# Designing a minibinder for a lipoprotein with a Yx(FWY)xxD motif

This site poses a problem of mixed chemistry. Aromatic side chains lie among flexible charged groups, amides and loops with exposed backbone. A binder has to cover the greasy surfaces while giving the polar groups partners to replace the water it displaces.

The target is a lipoprotein with a Yx(FWY)xxD motif, possibly just one domain of it: MALALGLVAPSAFAPSAFAQGAMPAKTGQSAGGPVLTDSKGMTLYVFDRDSGGKSACNGQCATNWPPLMAPAGAKAMGDYTVVTRDDGTMQWAYKGKPLYGWAKDGKPGDTTGDGVNNVWHVARP

The starting design is an 87-residue minibinder: MLKELVELYWDSIIGNIVDEEDVEKSADYYVKEAVKKGLIPLDEEEREEVKRELKKILKEILKEFKSGKFDEEPIWEVIDVISERLR

The predicted pose of the binder on its target:
Amino acid sequence: MALALGLVAPSAFAPSAFAQGAMPAKTGQSAGGPVLTDSKGMTLYVFDRDSGGKSACNGQCATNWPPLMAPAGAKAMGDYTVVTRDDGTMQWAYKGKPLYGWAKDGKPGDTTGDGVNNVWHVARP
Amino acid sequence: MLKELVELYWDSIIGNIVDEEDVEKSADYYVKEAVKKGLIPLDEEEREEVKRELKKILKEILKEFKSGKFDEEPIWEVIDVISERLR
Repeated sequence: MALALGLVAPSAFAPSAFAQGAMPAKTGQSAGGPVLTDSKGMTLYVFDRDSGGKSACNGQCATNWPPLMAPAGAKAMGDYTVVTRDDGTMQWAYKGKPLYGWAKDGKPGDTTGDGVNNVWHVARP
Repeated sequence: MLKELVELYWDSIIGNIVDEEDVEKSADYYVKEAVKKGLIPLDEEEREEVKRELKKILKEILKEFKSGKFDEEPIWEVIDVISERLR
């Protein structure tokens, strides 16, 4: 017994996929308000000693404050630019400020890096 | 030599020194980097002395951060005293 062969191709608009593709960071929530996060929802930070779009947090500093890595050949996207680190790897910057995680944050929503040594601050949209 | 090392890595030091473990790891790291740059001698005894004195400096920085108020001037005075003893 042959069944019906009708195929209906639904109209598909995917504006959210278009709008959300390739963004280096997301907006997440914290007790102090909205923050930038990585793809896993972990809070991102900026470092007061960075200047001129260059990272001053290298070596052991980058072990504690891992840079938000950009793939080789990544191009600027809106407010996000790419900086080259001293070791030749690429890091995302937001509005000219290099972005980092904090190794001691344990879960999404944690902001335990905010105010550390008076030089680290949550990155805000 | 020691003062120049601290000056070169100052921004990274103040971003990184959060606890005693950071003091140990950072002292080892910065001495190794300074050797690569030719800023300190290859002699092992001298390297270990520089590392011991650098740890003293990093501990003072940590104390200042833990106090809730960071003032660079007292730390640079200590750096000057320690650096003169090495030279």

All structures and binding effects described here are computed, not measured. Each trial changes the binder and is compared with the current lead, initially the starting design.

## 1. What does Val18→Ile do?

Predicted binding stays about the same. In the binder's loop, valine only grazes the target's Trp102, Lys104, Val116 and Asn117, whereas isoleucine rests against its Trp65, Trp102 and Val116. The closer hydrophobic contact brings no evident gain, so valine stays.

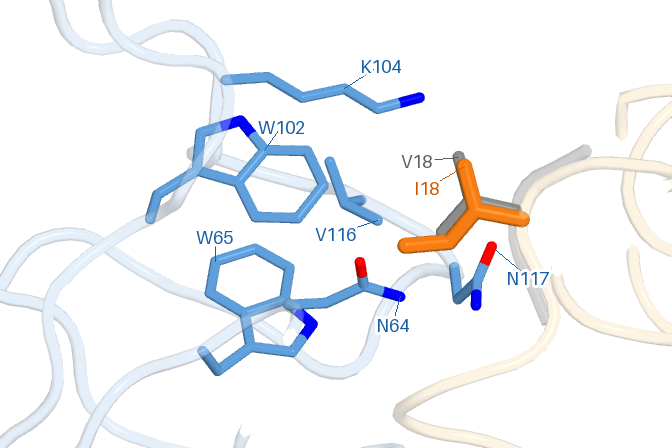
Val18→Ile near the target's Trp65, Trp102 and Val116, with the old side chain gray, the new one orange and target residues blue. Throughout, dashed lines are the polar contacts of just the one model drawn; the text follows the consensus of the predictions, so the two can differ.

## 2. What happens with Asp11→Ser, Ile17→Leu and Phe65→Leu?

Together they leave predicted binding essentially unchanged and are not kept. In helix 1, Ser11 replaces a salt bridge to the target's Arg49 with a hydrogen bond. Leu17 preserves a backbone hydrogen bond to the target's Asn117, and Leu65 still leans on that residue, which may explain the tolerance.

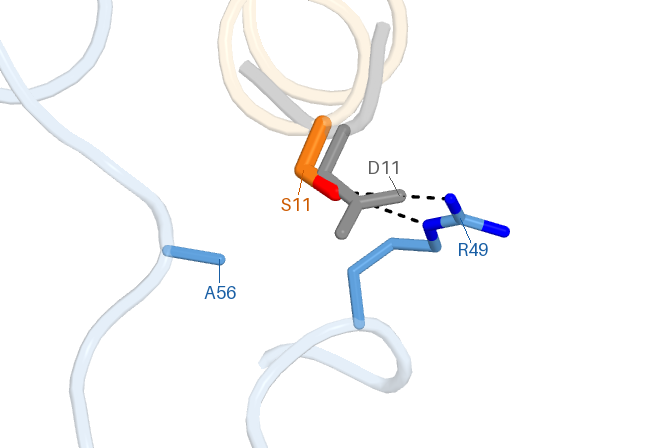
Asp11→Ser beside the target's Arg49 and Ala56.

## 3. How does Tyr29→Ser fare?

It makes little predicted difference, and tyrosine stays. The helix 2 ring lies against the target's Gly59, while serine has no lasting contact. The binder's Ser12 also loses its hydrogen bond to the target's Asn58 backbone. Neither interaction seems essential here.

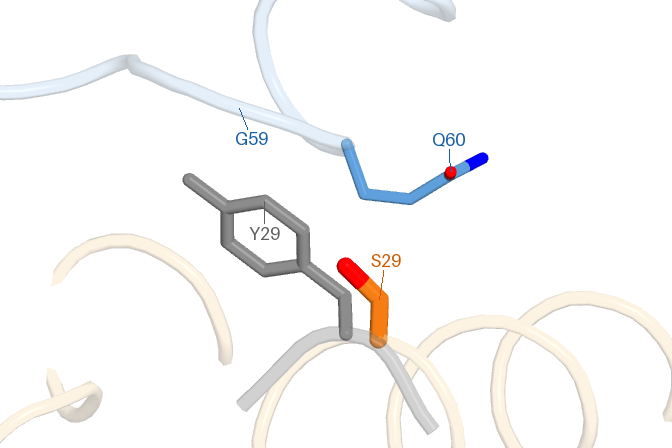
Tyr29→Ser near the target's Gly59 and Gln60.

## 4. What follows from Asn16→Lys, Ile17→Val and Asp22→Glu?

The set is predicted to weaken binding and is dropped. In the current lead, Asn16 touches the target's Gln60 and Cys61, and both Asn16 and Asp22 hydrogen-bond to its Asn64. Longer side chains might overshoot that partner, but the variant has no reliable modelled position and no single change can be blamed.

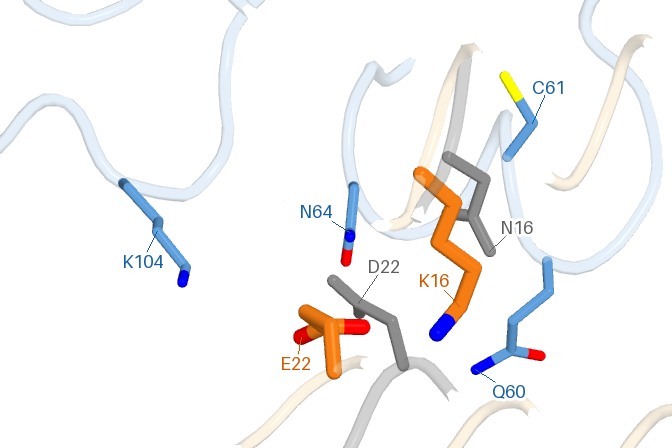
Asn16→Lys and Asp22→Glu near the target's Gln60, Cys61, Asn64 and Lys104.

## 5. What do Ser12→Asn and Ile75→Met do?

This pair is predicted to strengthen binding and becomes the current lead. Ser12 hydrogen-bonds to the backbone of the target's Asn58, and asparagine's longer amide reaches that of Ala56 too. The binder's Ile14 gains contact with the target's Val119, and Asn16 bonds to the target's Cys61 backbone. Position 75, in helix 4, makes no sustained target contact either way. Asn12 is thus the likelier contributor, though it is not tested alone.

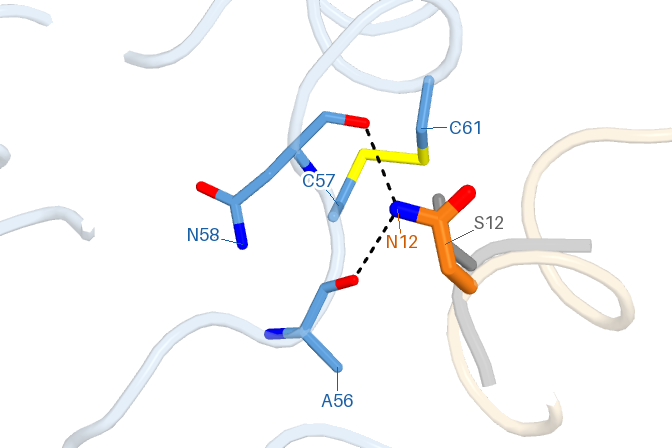
Ser12→Asn beside the target's Ala56, Cys57, Asn58 and Cys61.

## 6. What about Gly15→Ala, Val23→Ile and Val78→Tyr?

Stronger binding is predicted, and all three are carried forward. Near the end of helix 1, Ala15 retains glycine's backbone hydrogen bonds to the target's Trp65 and Trp120 and sets a methyl against its Phe47 and Trp120. The binder's Asp11 and Ile14 also meet Phe47, although contacts with the target's Val116 and Val119 lapse. Filling a small aromatic hollow plausibly helps, but positions 23 and 78, which lack consistent target contact, could contribute through the fold.

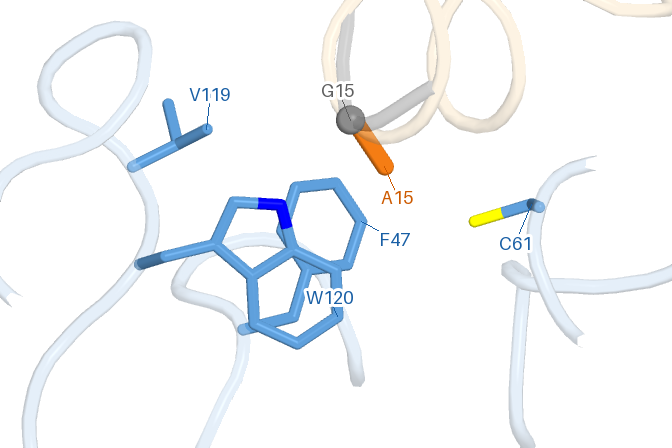
Gly15→Ala near the target's Phe47, Cys61, Val119 and Trp120.

## 7. What comes of Ile14→Val, Asn16→Gln and Ser26→Glu?

The combination is predicted to weaken binding greatly and is set aside. Valine shortens a side chain touching the target's Phe47 and Arg49, glutamine lengthens the amide bonded to its Cys61 and Asn64, and glutamate adds charge near its Gln60. Any of these could matter, since no dependable complex emerges.

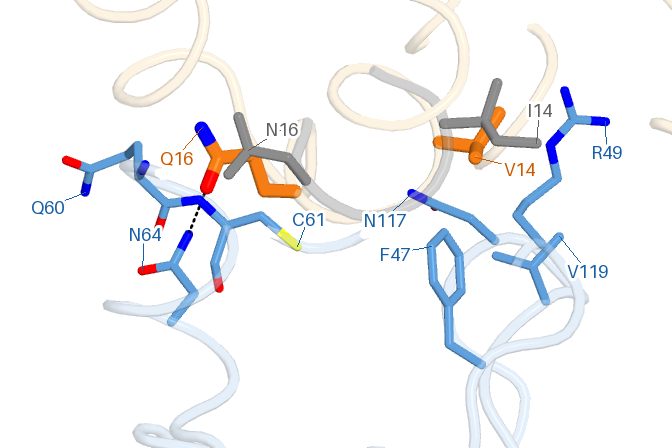
Asn16→Gln and Ile14→Val among the target's Phe47, Arg49, Gln60, Cys61 and Asn64.

## 8. What does Ser26→Gly do?

It is predicted to strengthen binding and joins the current lead. Both residues only brush the target's Gln60 from helix 2, so local contacts do not explain the gain. Elsewhere, the binder's Ile14 and Val18 regain the target's Val119 and Val116, respectively, while Asp11 leaves its Phe47. Removing the side chain may let the binder settle differently.

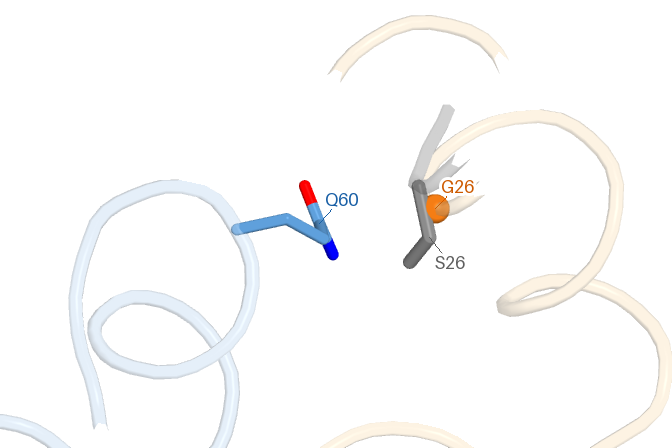
Ser26→Gly beside the target's Gln60.

## 9. How do Asp11→Ser, Tyr29→Phe and Glu72→Ile fare?

Predicted binding weakens sharply, so none is kept. Phe29 preserves tyrosine's contacts with the target's Asn58 and Gly59. Asp11 and helix 4's Glu72, however, both give up salt bridges to the target's Arg49, leaving a serine hydrogen bond and nonpolar contact from isoleucine. Since Ser11 is tolerated in trial 2, losing both acids may be the difficulty.

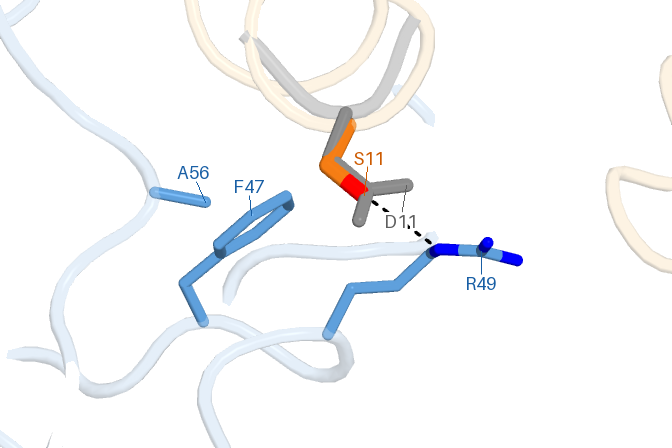
Asp11→Ser near the target's Phe47, Arg49 and Ala56.

## 10. What is the effect of Phe65→Tyr?

The change is predicted to weaken binding, and phenylalanine stays. Either ring, projecting from helix 3, rests on the target's Asn117, but with tyrosine the binder's Ile14 loses the target's Val119. The hydroxyl gains no target hydrogen bond and may disturb the fit.

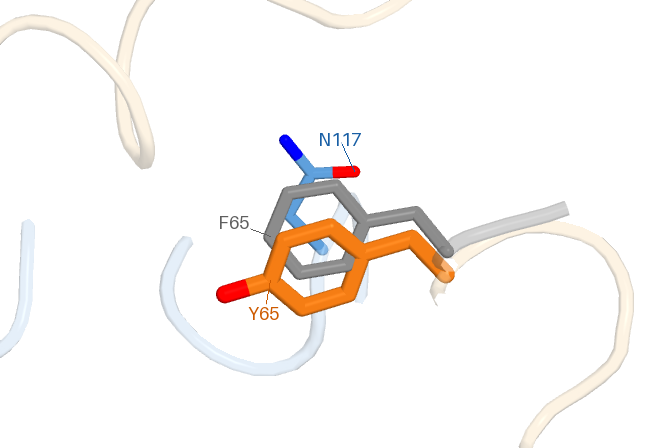
Phe65→Tyr beside the target's Asn117.

## 11. What happens with Ala15→Arg?

Much weaker binding is predicted, and alanine stays. Its methyl nestles against the target's Phe47 and Trp120, whereas the arginine variant cannot be placed with confidence. A long, charged side chain probably has no room there.

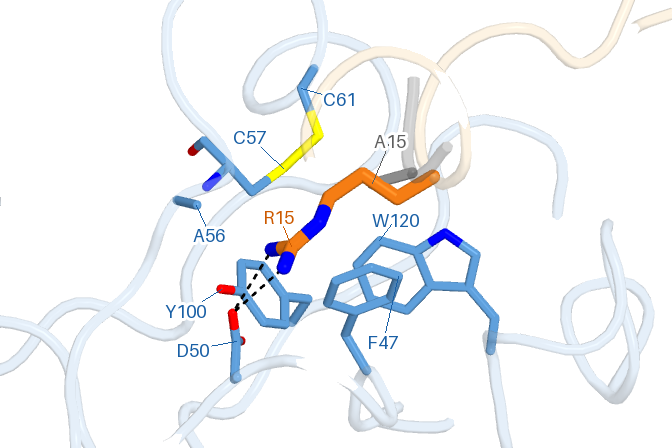
Ala15→Arg among the target's Phe47, Cys61, Tyr100 and Trp120.

## 12. What do Asp22→Gln and Glu72→Leu do?

They are predicted to weaken binding substantially and are discarded. Gln22 loses aspartate's hydrogen bond to the target's Asn64, and Leu72 loses the salt bridge to its Arg49. The binder's Asn16 also slips from the target's Gln60 and Cys61 backbone. New contacts from the binder's Phe70 to the target's Asn117 and Asn118 apparently cannot compensate.

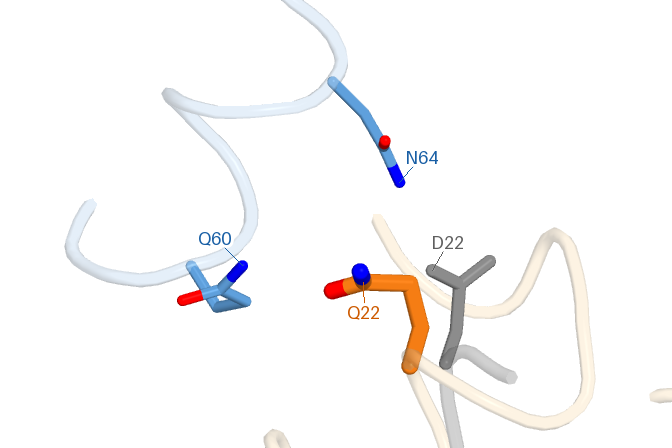
Asp22→Gln near the target's Gln60 and Asn64.

## 13. What follows from Ile14→Val, Asp19→Tyr and Tyr29→His?

A large loss of binding is predicted, leaving the current lead in place. The changes trim the side chain touching the target's Phe47 and Val119, remove the loop's salt bridge to its Lys104, and alter the ring over its Asn58 and Gly59. No trustworthy binding geometry results. Val14 also appears in trial 7, making it a suspect, though never in isolation.

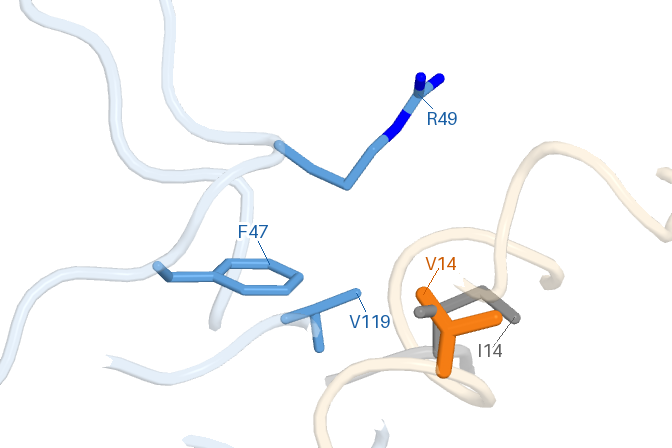
Ile14→Val near the target's Phe47, Arg49 and Val119.

## 14. What about Asn12→Glu and Phe65→Asn?

This pair is predicted to weaken binding severely and is not adopted. Unlike asparagine, glutamate cannot donate side-chain hydrogen bonds, and it merely skims the target's Ala56 and Asn58. The binder's Asn16 loses its bond to the target's Cys61 as well. Asn65 still touches the target's Asn117, but with less surface, so either change may contribute.

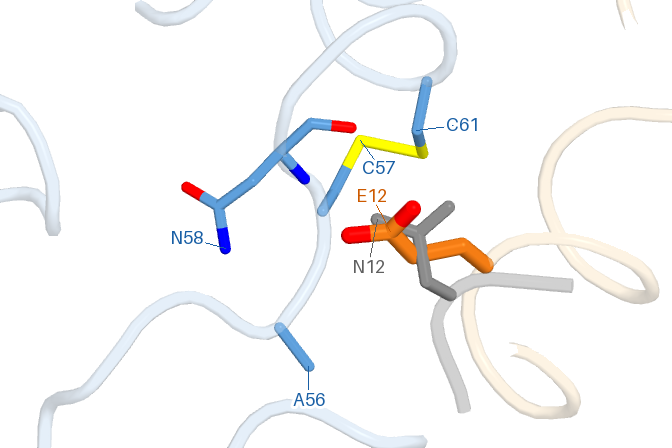
Asn12→Glu beside the target's Ala56, Cys57, Asn58 and Cys61.

## 15. How does Phe65→Leu fare alone?

Predicted binding weakens, and phenylalanine is retained. Leucine still meets the target's Asn117, so the contacts offer no clear explanation. The same change is tolerated in trial 2, suggesting that its cost depends on the rest of the binder.

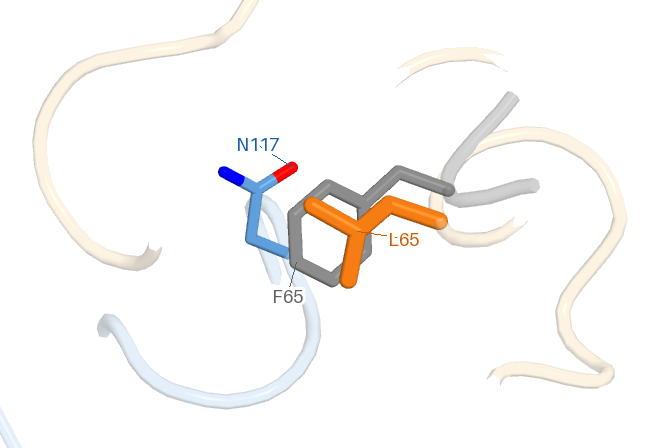
Phe65→Leu beside the target's Asn117.

## 16. What does Ala15→Phe do?

It is predicted to weaken binding drastically and is dropped. A ring might seem suited to the target's Phe47 and Trp120, which alanine touches, yet no convincing complex forms. Together with the arginine result, this suggests that size is the limit.

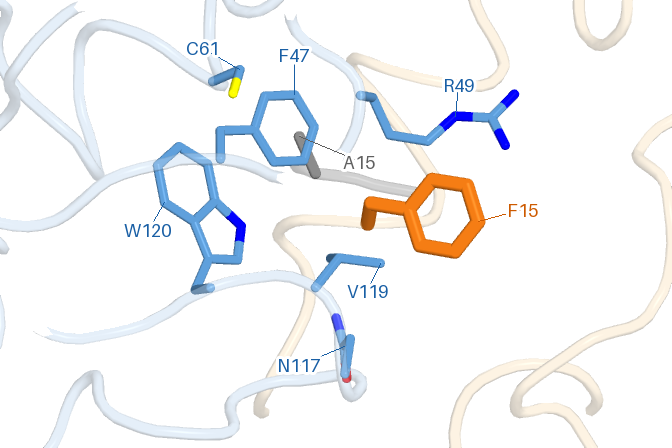
Ala15→Phe among the target's Phe47, Cys61, Val119 and Trp120.

## 17. What comes of Asn12→Ile, Asn16→Asp and Asp22→Leu?

Far weaker binding is predicted, and the current lead stands. Isoleucine and leucine cannot reproduce the side-chain hydrogen bonds to the target's Ala56, Asn58 and Asn64, and Asp16 lacks the amide donor suited to its Cys61 backbone. The variant's placement is uncertain, and the three effects cannot be separated.

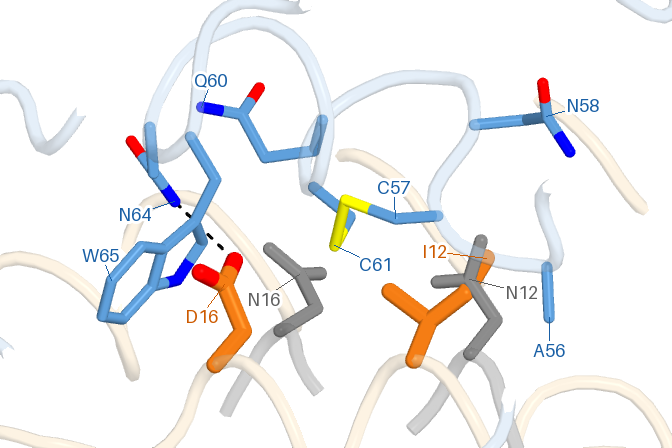
Asn16→Asp and Asn12→Ile near the target's Ala56, Asn58, Cys61 and Asn64.

## What this target wants from a binder

The best design comes from trial 8 and carries Ser12→Asn, Gly15→Ala, Val23→Ile, Ser26→Gly, Ile75→Met and Val78→Tyr. Its interface is modelled confidently, and it is predicted to bind much more strongly than the start.

Its sequence is: MLKELVELYWDNIIANIVDEEDIEKGADYYVKEAVKKGLIPLDEEEREEVKRELKKILKEILKEFKSGKFDEEPMWEYIDVISERLR

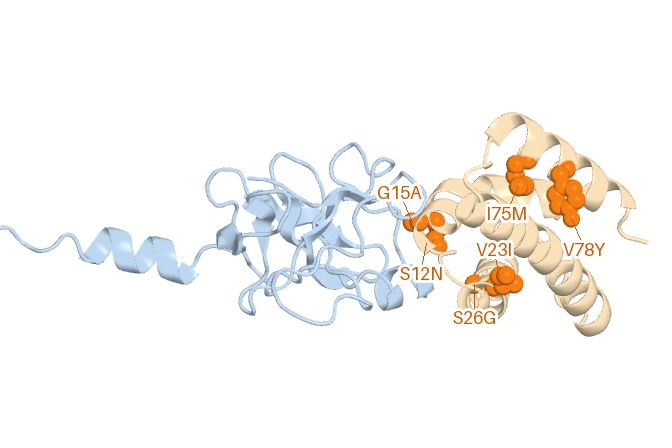
The final complex, with the target pale blue, the binder pale orange and side chains that differ from the start as orange spheres.

The predictions favor an interface centered on the end of helix 1 and the following loop. Binder position 15 needs a small side chain, with alanine fitting against the target's Phe47 and Trp120. Hydrophobic Ile14 covers the target's Phe47 and Val119, and Val18 meets its Trp102 and Val116.

Around that center, the favored side chains are short and polar: Asn12 for the target's Ala56 and Asn58 backbone, Asn16 for its Cys61 and Asn64, and Asp22 for Asn64. Acids at binder positions 11 and 72 pair with the target's Arg49, and Asp19 with its Lys104. Evidence for these polar positions comes from combined changes. Glycine is preferred at 26 and phenylalanine at 65, while positions 18 and 29 show some latitude.

The predictions argue most clearly against bulk at position 15. They also caution against replacing Phe65, shortening Ile14, disrupting the short hydrogen-bonding side chains, or leaving the target's Arg49 without an acidic partner.